Biochemist: The target is a cyclic nucleotide-binding domain-containing protein from Chloroflexota, possibly just one domain of it: MAASPKFRQRYGKSQVIFEEGSIGSEMYLIHSGRVLLSVRRNETEQTPLVVLNPGDFFGEMALVDDSPRSTTAAAVEDDTELIVIDRPRFLFMVRQQPEFALSLMHTLCQRLRDMDKRLSPDGASS

The starting nanobody, numbered sequentially along its chain, is: EVQLVESGGGLVQAGGSLRLSCVASGISISFLILAWYRQPPGNERDWVATIIGSRTYYADSVKGRFTVSRDNAKNTLYLQMNSLEPEDTATYYCWDLLLDIWGQGTLVTVSS

Backbone model:
Amino acid sequence: MAASPKFRQRYGKSQVIFEEGSIGSEMYLIHSGRVLLSVRRNETEQTPLVVLNPGDFFGEMALVDDSPRSTTAAAVEDDTELIVIDRPRFLFMVRQQPEFALSLMHTLCQRLRDMDKRLSPDGASS
Amino acid sequence: EVQLVESGGGLVQAGGSLRLSCVASGISISFLILAWYRQPPGNERDWVATIIGSRTYYADSVKGRFTVSRDNAKNTLYLQMNSLEPEDTATYYCWDLLLDIWGQGTLVTVSS
Repeated sequence: MAASPKFRQRYGKSQVIFEEGSIGSEMYLIHSGRVLLSVRRNETEQTPLVVLNPGDFFGEMALVDDSPRSTTAAAVEDDTELIVIDRPRFLFMVRQQPEFALSLMHTLCQRLRDMDKRLSPDGASS
Repeated sequence: EVQLVESGGGLVQAGGSLRLSCVASGISISFLILAWYRQPPGNERDWVATIIGSRTYYADSVKGRFTVSRDNAKNTLYLQMNSLEPEDTATYYCWDLLLDIWGQGTLVTVSS
């Protein structure tokens, strides 16, 4: 029985996990603490999108389609711990448990529905 | 520091029932994706069942006979095995998908 340090990463408050536009292929699952996802508003400002909690995942888009990171991810508080899932690990998990992929897709669908609500034709009514 | 410990194995007659337990320490099981595997004597380790959130999944060979569940208050994963058959004889392992951590195993022997 062994737990590898490579699978667990610890972050302090405001520490950046990855930046929008950077190259990476890992996704992350939040074990403890919280993570803020944000996007560049202009060259010096960030627009917060969502604060993620333990049990949430992020970074999956780059893992799935090799695209650059679509957001900046940063720890909201000290002692934020993440589980790192690289592409080989992800594929192993899906092979062992195809329903893991369905669970992931369900979460992504819910996030898309939430984004659609925020982009209603009259933003003032939201 | 994170450990999984199985128990509940033993000798049981065909048609009988047995419940296995897997106790986690060093982490709450609410954050784990837990599975049962088994290794029959002289054979490779085979997947048995998995629990993800409230959803459960089973190998065809045990579907309808085995039930996986968890009790977060006791930090324990269970495998309820009913209608046991001699081919269920194996060492049963608890495994966490996220951390890739295995327990030590517990032996189940089903006699005819």

Structural biologist: Every structure and binding effect we discuss is computed rather than measured.

Biochemist: What happens with the nanobody mutations I to Y at position 52 and Y to R at 57 in CDR2, plus L to D at 98 and L to M at 99 in CDR3?

Structural biologist: The start has no reliable pose, so their original contacts are unknown. The mutant comes out behind in the prediction and also lacks one, leaving no structural explanation.

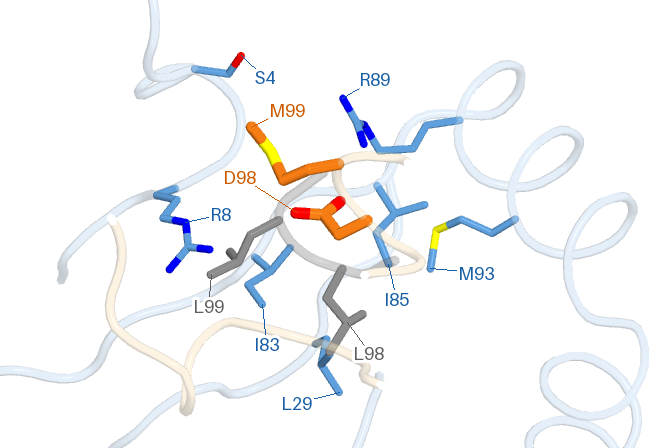
L to D at 98 and L to M at 99 near target I83, R89 and M93, with old side chains gray, new ones orange and target residues blue. Throughout, dashed lines are the polar contacts of just the one model drawn; the text counts only contacts that most of the models share.

Biochemist: And L to G at position 32 in CDR1, with G to V at 53 in CDR2?

Structural biologist: Again, the original contacts are unknown. This pair comes out ahead and becomes the best design so far. A pose emerges, with V53 grazing target G55 and G32 making no steady contact. Removing bulk at 32 may let the surfaces meet, but either mutation could be responsible.

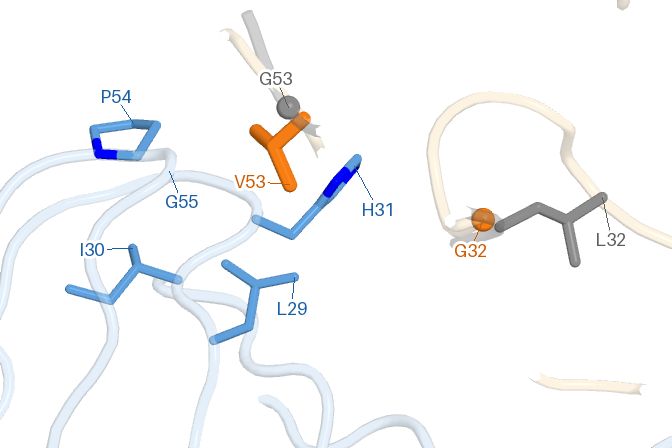
L to G at 32 and G to V at 53 near target L29, H31 and G55, with the old binder overlaid on the new pose.

Biochemist: On that background, what about F to D at position 31 and L to N at 99?

Structural biologist: F31 brushes target H31, and L99 brushes target F7 and R89. The prediction puts the mutant behind, with no dependable pose. Both greasy side chains turn polar, but such light contacts explain little.

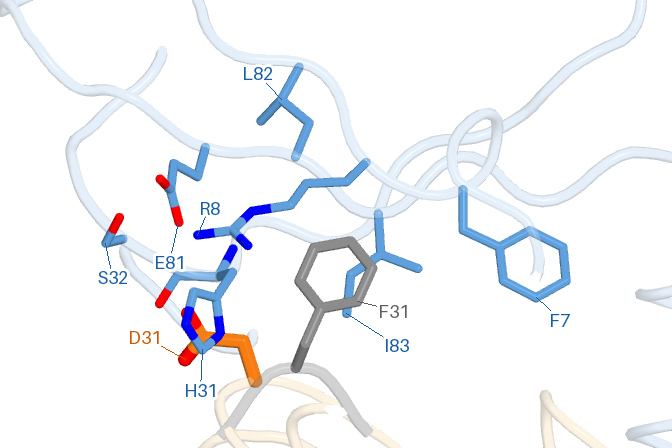
F to D at 31 near target R8 and H31, with the mutant overlaid on the earlier pose.

Biochemist: S to G at position 30, with L to K at 98?

Structural biologist: S30 has no steady partner, while L98 packs against target I83 and M93 and hydrogen-bonds through its backbone to target R89. The mutant comes out far behind, losing its defined pose. Lysine probably suits that greasy patch poorly, especially beside an arginine.

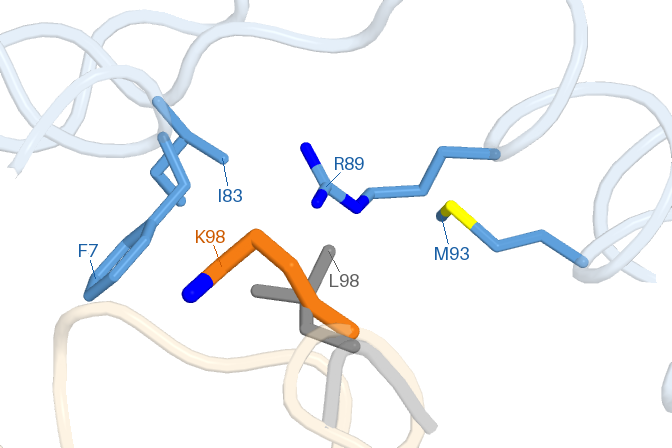
L to K at 98 among target F7, I83, R89 and M93.

Biochemist: How about S to K at position 28 and L to P at 97?

Structural biologist: S28 touches nothing consistently, and L97 rests on target M93 and Q97. This one falls far behind in the prediction and has no clear placement. Proline may both remove packing and distort CDR3, though its effect isn't isolated.

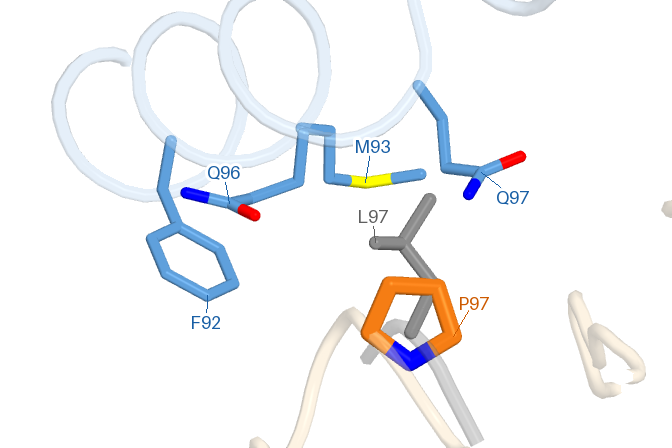
L to P at 97 beside target M93 and Q97.

Biochemist: What do I to G at position 29 and F to P at 31 do?

Structural biologist: I29 has no steady contact, and F31 only skims target H31. The pair comes out far ahead, making it the best design so far. G29 stays free and P31 lightly meets target R8 and H31. However, the backbones of binder S28 and S30 now hydrogen-bond to target R8, and binder R55 bonds to the backbone of target G55. Glycine's freedom and proline's rigidity may together shape CDR1 to fit these target strands.

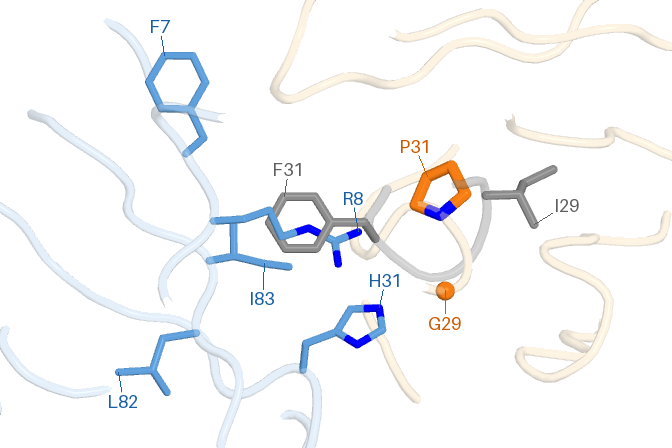
I to G at 29 and F to P at 31 near target R8 and H31.

Biochemist: From there, I to V at position 33 and S to D at 54?

Structural biologist: I33 nestles against target L29, M93 and F100, while S54 grazes target P54 and G55. The mutant comes out behind. D54 keeps those light contacts, but V33 holds only M93, and binder L97 loses its packing on that methionine. Valine is probably too short to fill the hydrophobic patch.

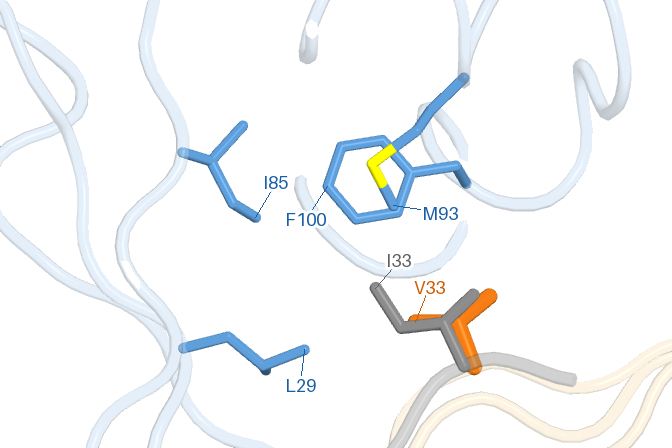
I to V at 33 among target L29, M93 and F100.

Biochemist: S to G at position 30, this time with T to I at 50 in CDR2?

Structural biologist: The S30 backbone bonds to target R8 and H31, and T50 hydrogen-bonds to target Q97. The prediction is about level, so neither mutation is kept. G30 retains both bonds, which need no side chain, and I50 packs on target Q97. Binder Y37 and Y57 gain contacts while L97 loses one. This tolerance suggests that lysine at 98 caused the earlier setback involving G30.

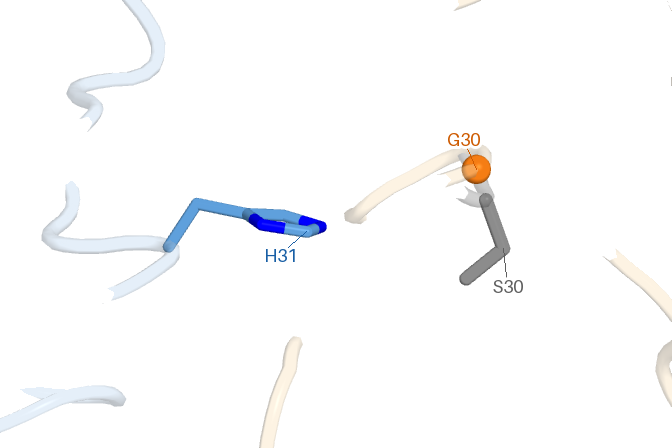
S to G at 30 beside target H31.

Biochemist: What about S to R at position 30 and G to R at 32?

Structural biologist: S30 makes those backbone bonds, and G32 lies lightly against target R8, H31 and I83. The mutant ends up far behind in the prediction, without a settled pose. Two long, positive side chains may crowd this close approach and repel target R8.

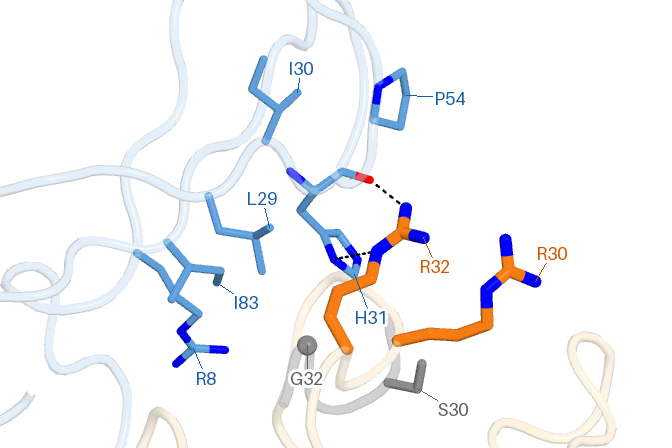
S to R at 30 and G to R at 32 near target R8, H31 and I83.

Biochemist: And P to E at position 31, with L to Y at 99?

Structural biologist: P31 skims target R8 and H31, and L99 packs on target F7. These come out behind, although E31 forms a salt bridge with R8 and Y99 still meets F7. Perhaps an exposed salt bridge cannot replace proline's hold on the loop, but the tyrosine could also contribute.

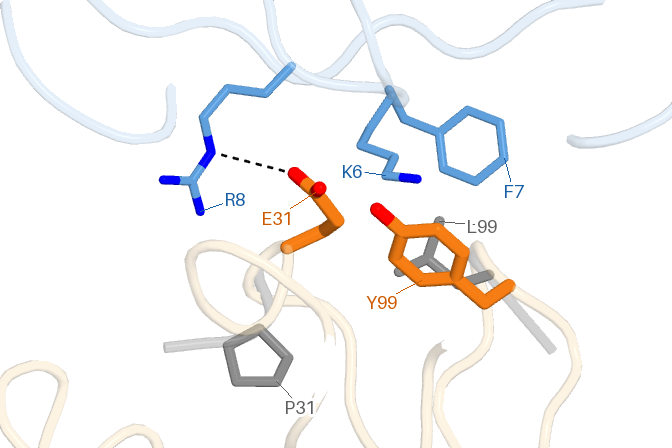
P to E at 31 and L to Y at 99 beside target F7 and R8.

Biochemist: Y to K at position 57, with D to P at 100 in CDR3?

Structural biologist: Y57 lies against target E99 and S103, and D100 against target F92. The prediction leaves this mutant far behind, with its placement uncertain. Proline may bend CDR3 unfavorably, or lysine may fit poorly despite the nearby glutamate.

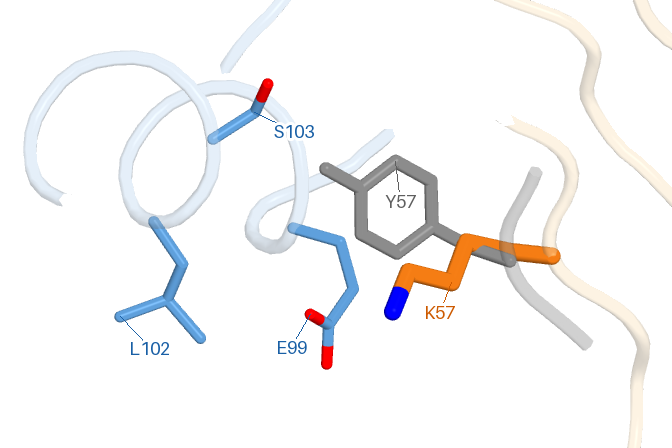
Y to K at 57 near target E99, L102 and S103.

Biochemist: How do A to L at position 35 in CDR1 and V to Q at 53 fare?

Structural biologist: A35 just reaches target Q97, and V53 packs against target L29, P54 and G55. They come out behind. L35 packs on target Q97, while Q53 bonds to target G55, D56 and S103 and contacts target F57. But the pose shifts, costing CDR1 its backbone bonds to target R8 and binder I33 its contact with target L29. The new contacts apparently don't compensate.

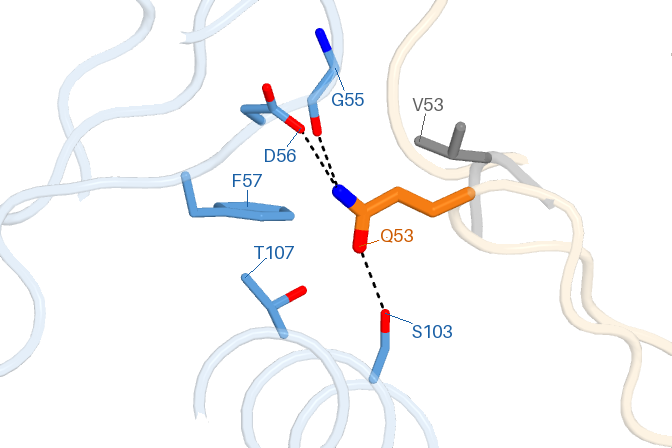
V to Q at 53 near target G55, D56 and S103, with the old binder overlaid on the new pose.

Biochemist: Suppose we combine S to G at position 30, L to M at 34, T to I at 50 and S to D at 54?

Structural biologist: S30 bonds to target R8 and H31, T50 bonds to target Q97, S54 grazes target P54 and G55, and L34 in CDR1 has no steady partner. This combination comes out ahead and is now the best design so far. I50 packs on target Q97, while the other three keep their contact patterns. Binder G29 and R70 gain hydrogen bonds to target H31, and Y57 reaches target L102, though L99 loosens from target F7. Since G30 and I50 together were neutral, M34 or D54 probably contributes, although their own contacts don't show how.

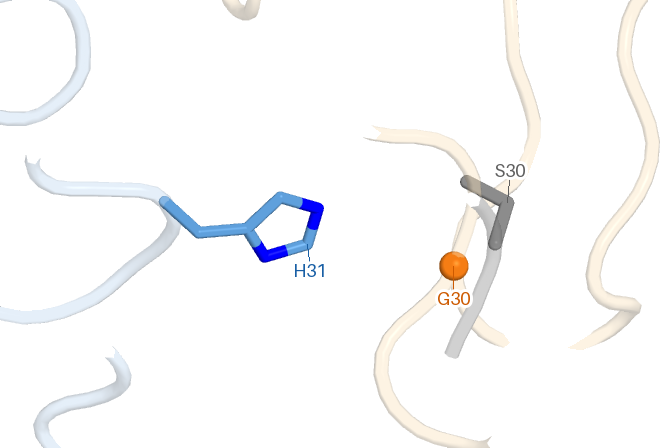
S to G at 30 next to target H31.

Biochemist: Building on that, S to P at position 28, I to T at 50, D to R at 54 and Y to F at 57?

Structural biologist: The S28 backbone bonds to target R8, I50 packs on target Q97, and D54 skims target P54 and G55. Y57 contacts target E99 and L102 and bonds to the backbone of target S103. In the prediction, the mutant drops behind. P28 keeps its bond, and T50 and R54 bond to target Q97 and P54, respectively. But F57 loses the hydrogen bond and the L102 contact, binder G29 and R70 release target H31, and binder W47 leaves target Q97. These losses may outweigh the gains, with no single mutation clearly responsible.

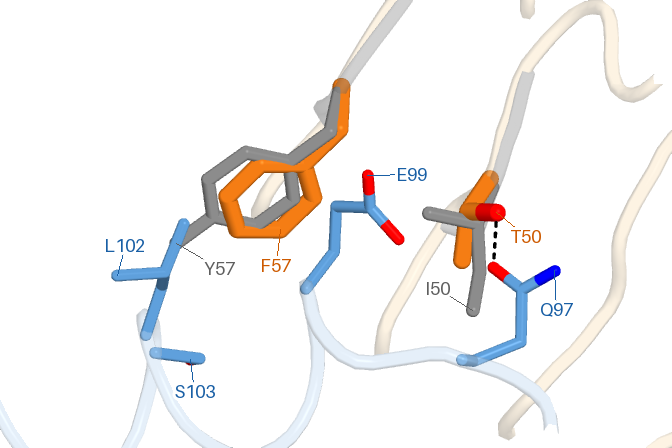
Y to F at 57 and I to T at 50 near target Q97, E99, L102 and S103.

Biochemist: What about Y to N at position 57 with L to Y at 98?

Structural biologist: Y57 lies along target E99, L102 and S103, and L98 against target F7, I83, R89 and M93. The mutant comes out roughly even and isn't kept. N57 only grazes E99, whereas Y98 retains leucine's contacts, reaches target I85 and bonds to the backbone of target V84. A gain at 98 may offset a loss at 57.

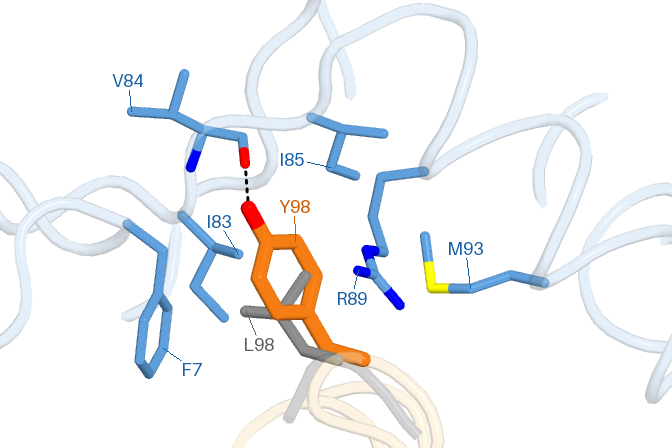
L to Y at 98 among target F7, I83, V84, I85, R89 and M93.

Biochemist: G to K at position 32 and L to R at 97?

Structural biologist: G32 sits lightly against target R8, H31 and I83, and L97 packs on target M93 and Q97. Far behind is where the prediction puts this pair, and no reliable pose remains. Lysine probably crowds a tight spot, while arginine brings charge onto a greasy contact.

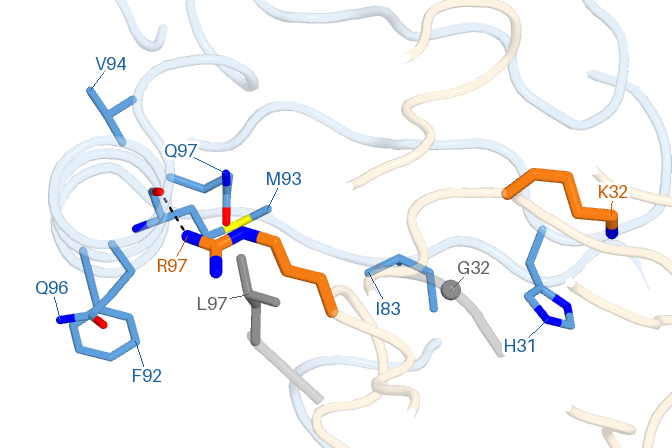
G to K at 32 and L to R at 97 near target H31, I83, M93 and Q97.

Biochemist: And I to A at position 27 in CDR1, with L to M at 99?

Structural biologist: I27 has no steady contact, and L99 brushes target A3, S4 and F7. The prediction is essentially unchanged, so the best design so far stays. A27 remains free, M99 packs on target F7, and binder R55 gains a salt bridge with target D56. Both mutated positions seem peripheral.

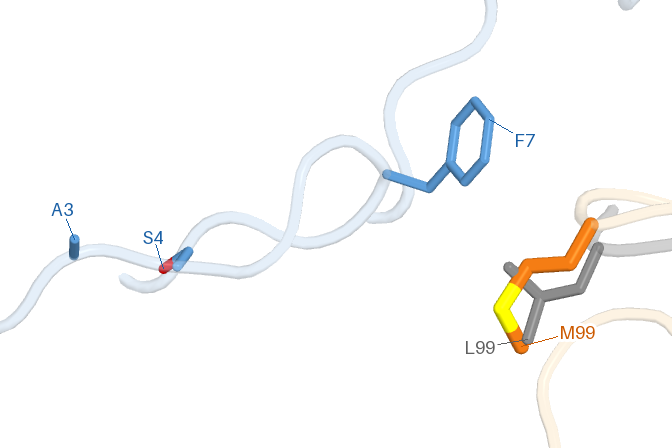
L to M at 99 beside target A3, S4 and F7.

Biochemist: I to R at position 52, with L to A at 97?

Structural biologist: I52 packs against target F100 and S103, and L97 against target M93 and Q97. This mutant comes out far behind and loses its defined pose. Burying a charge at 52 or leaving a gap at 97 could each explain it.

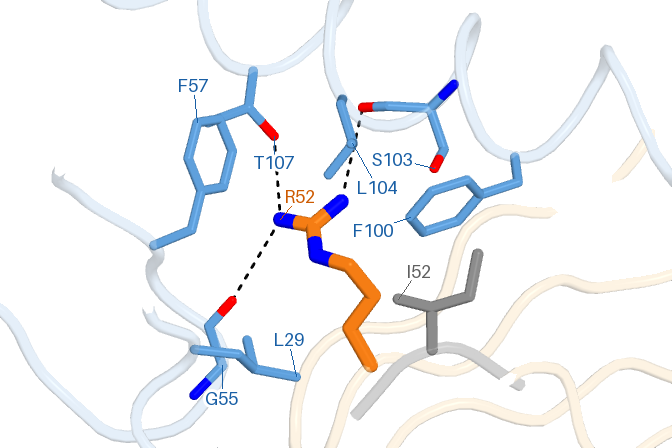
I to R at 52 near target L29, F100 and S103.

Biochemist: What happens with G to A at position 29 and V to R at 53?

Structural biologist: The G29 backbone bonds to target H31, and V53 packs on target L29, H31, P54 and G55. The pair lands far behind in the prediction. A29 keeps its bond, and R53 touches target G55 and forms a salt bridge with target D56. Yet the pose shifts, and binder G30 loses both backbone bonds. As with glutamine, a longer polar side chain at 53 may pull the nanobody out of register.

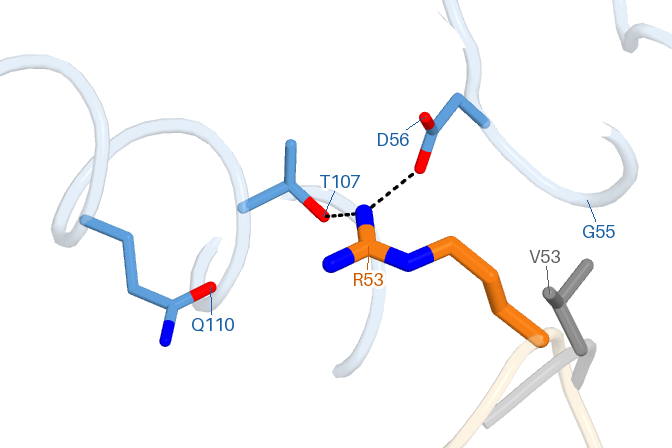
V to R at 53 near target G55 and D56, with the old binder overlaid on the new pose.

Biochemist: Which design is best overall?

Structural biologist: The one carrying G29, G30, P31, G32, M34, I50, V53 and D54. It comes out far ahead of the start, with a moderately confident predicted interface: EVQLVESGGGLVQAGGSLRLSCVASGISGGPGIMAWYRQPPGNERDWVAIIIVDRTYYADSVKGRFTVSRDNAKNTLYLQMNSLEPEDTATYYCWDLLLDIWGQGTLVTVSS

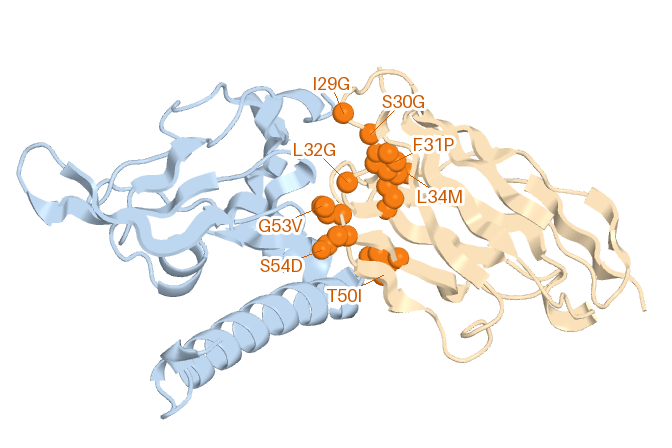
The final complex, with the target pale blue, the binder pale orange and side chains that differ from the start as orange spheres.

Biochemist: So what does this target want from a binder?

Structural biologist: The predictions favor a compact CDR1, with glycines and a proline presenting the backbone of positions 28 to 31 to target R8 and H31. They also favor hydrophobic binder residues I33, I52, V53, L97 and L98 over the patch around target L29, I83, M93 and F100, with tyrosine a possible alternative at 98. Around these, binder Y37, W47 and I50 meet target Q97, W95 meets target F92, and R55 and Y57 add hydrogen bonds along the helix containing target S103.

Most mutations come in groups, so individual effects remain inferences. Still, the predictions argue against bulk at 32, shorter side chains at 33 or 97, long polar ones at 53, charge at 52, 97 or 98, and proline at 97 or 100. They give little reason to add a salt bridge at the expense of packing or CDR1's backbone bonds.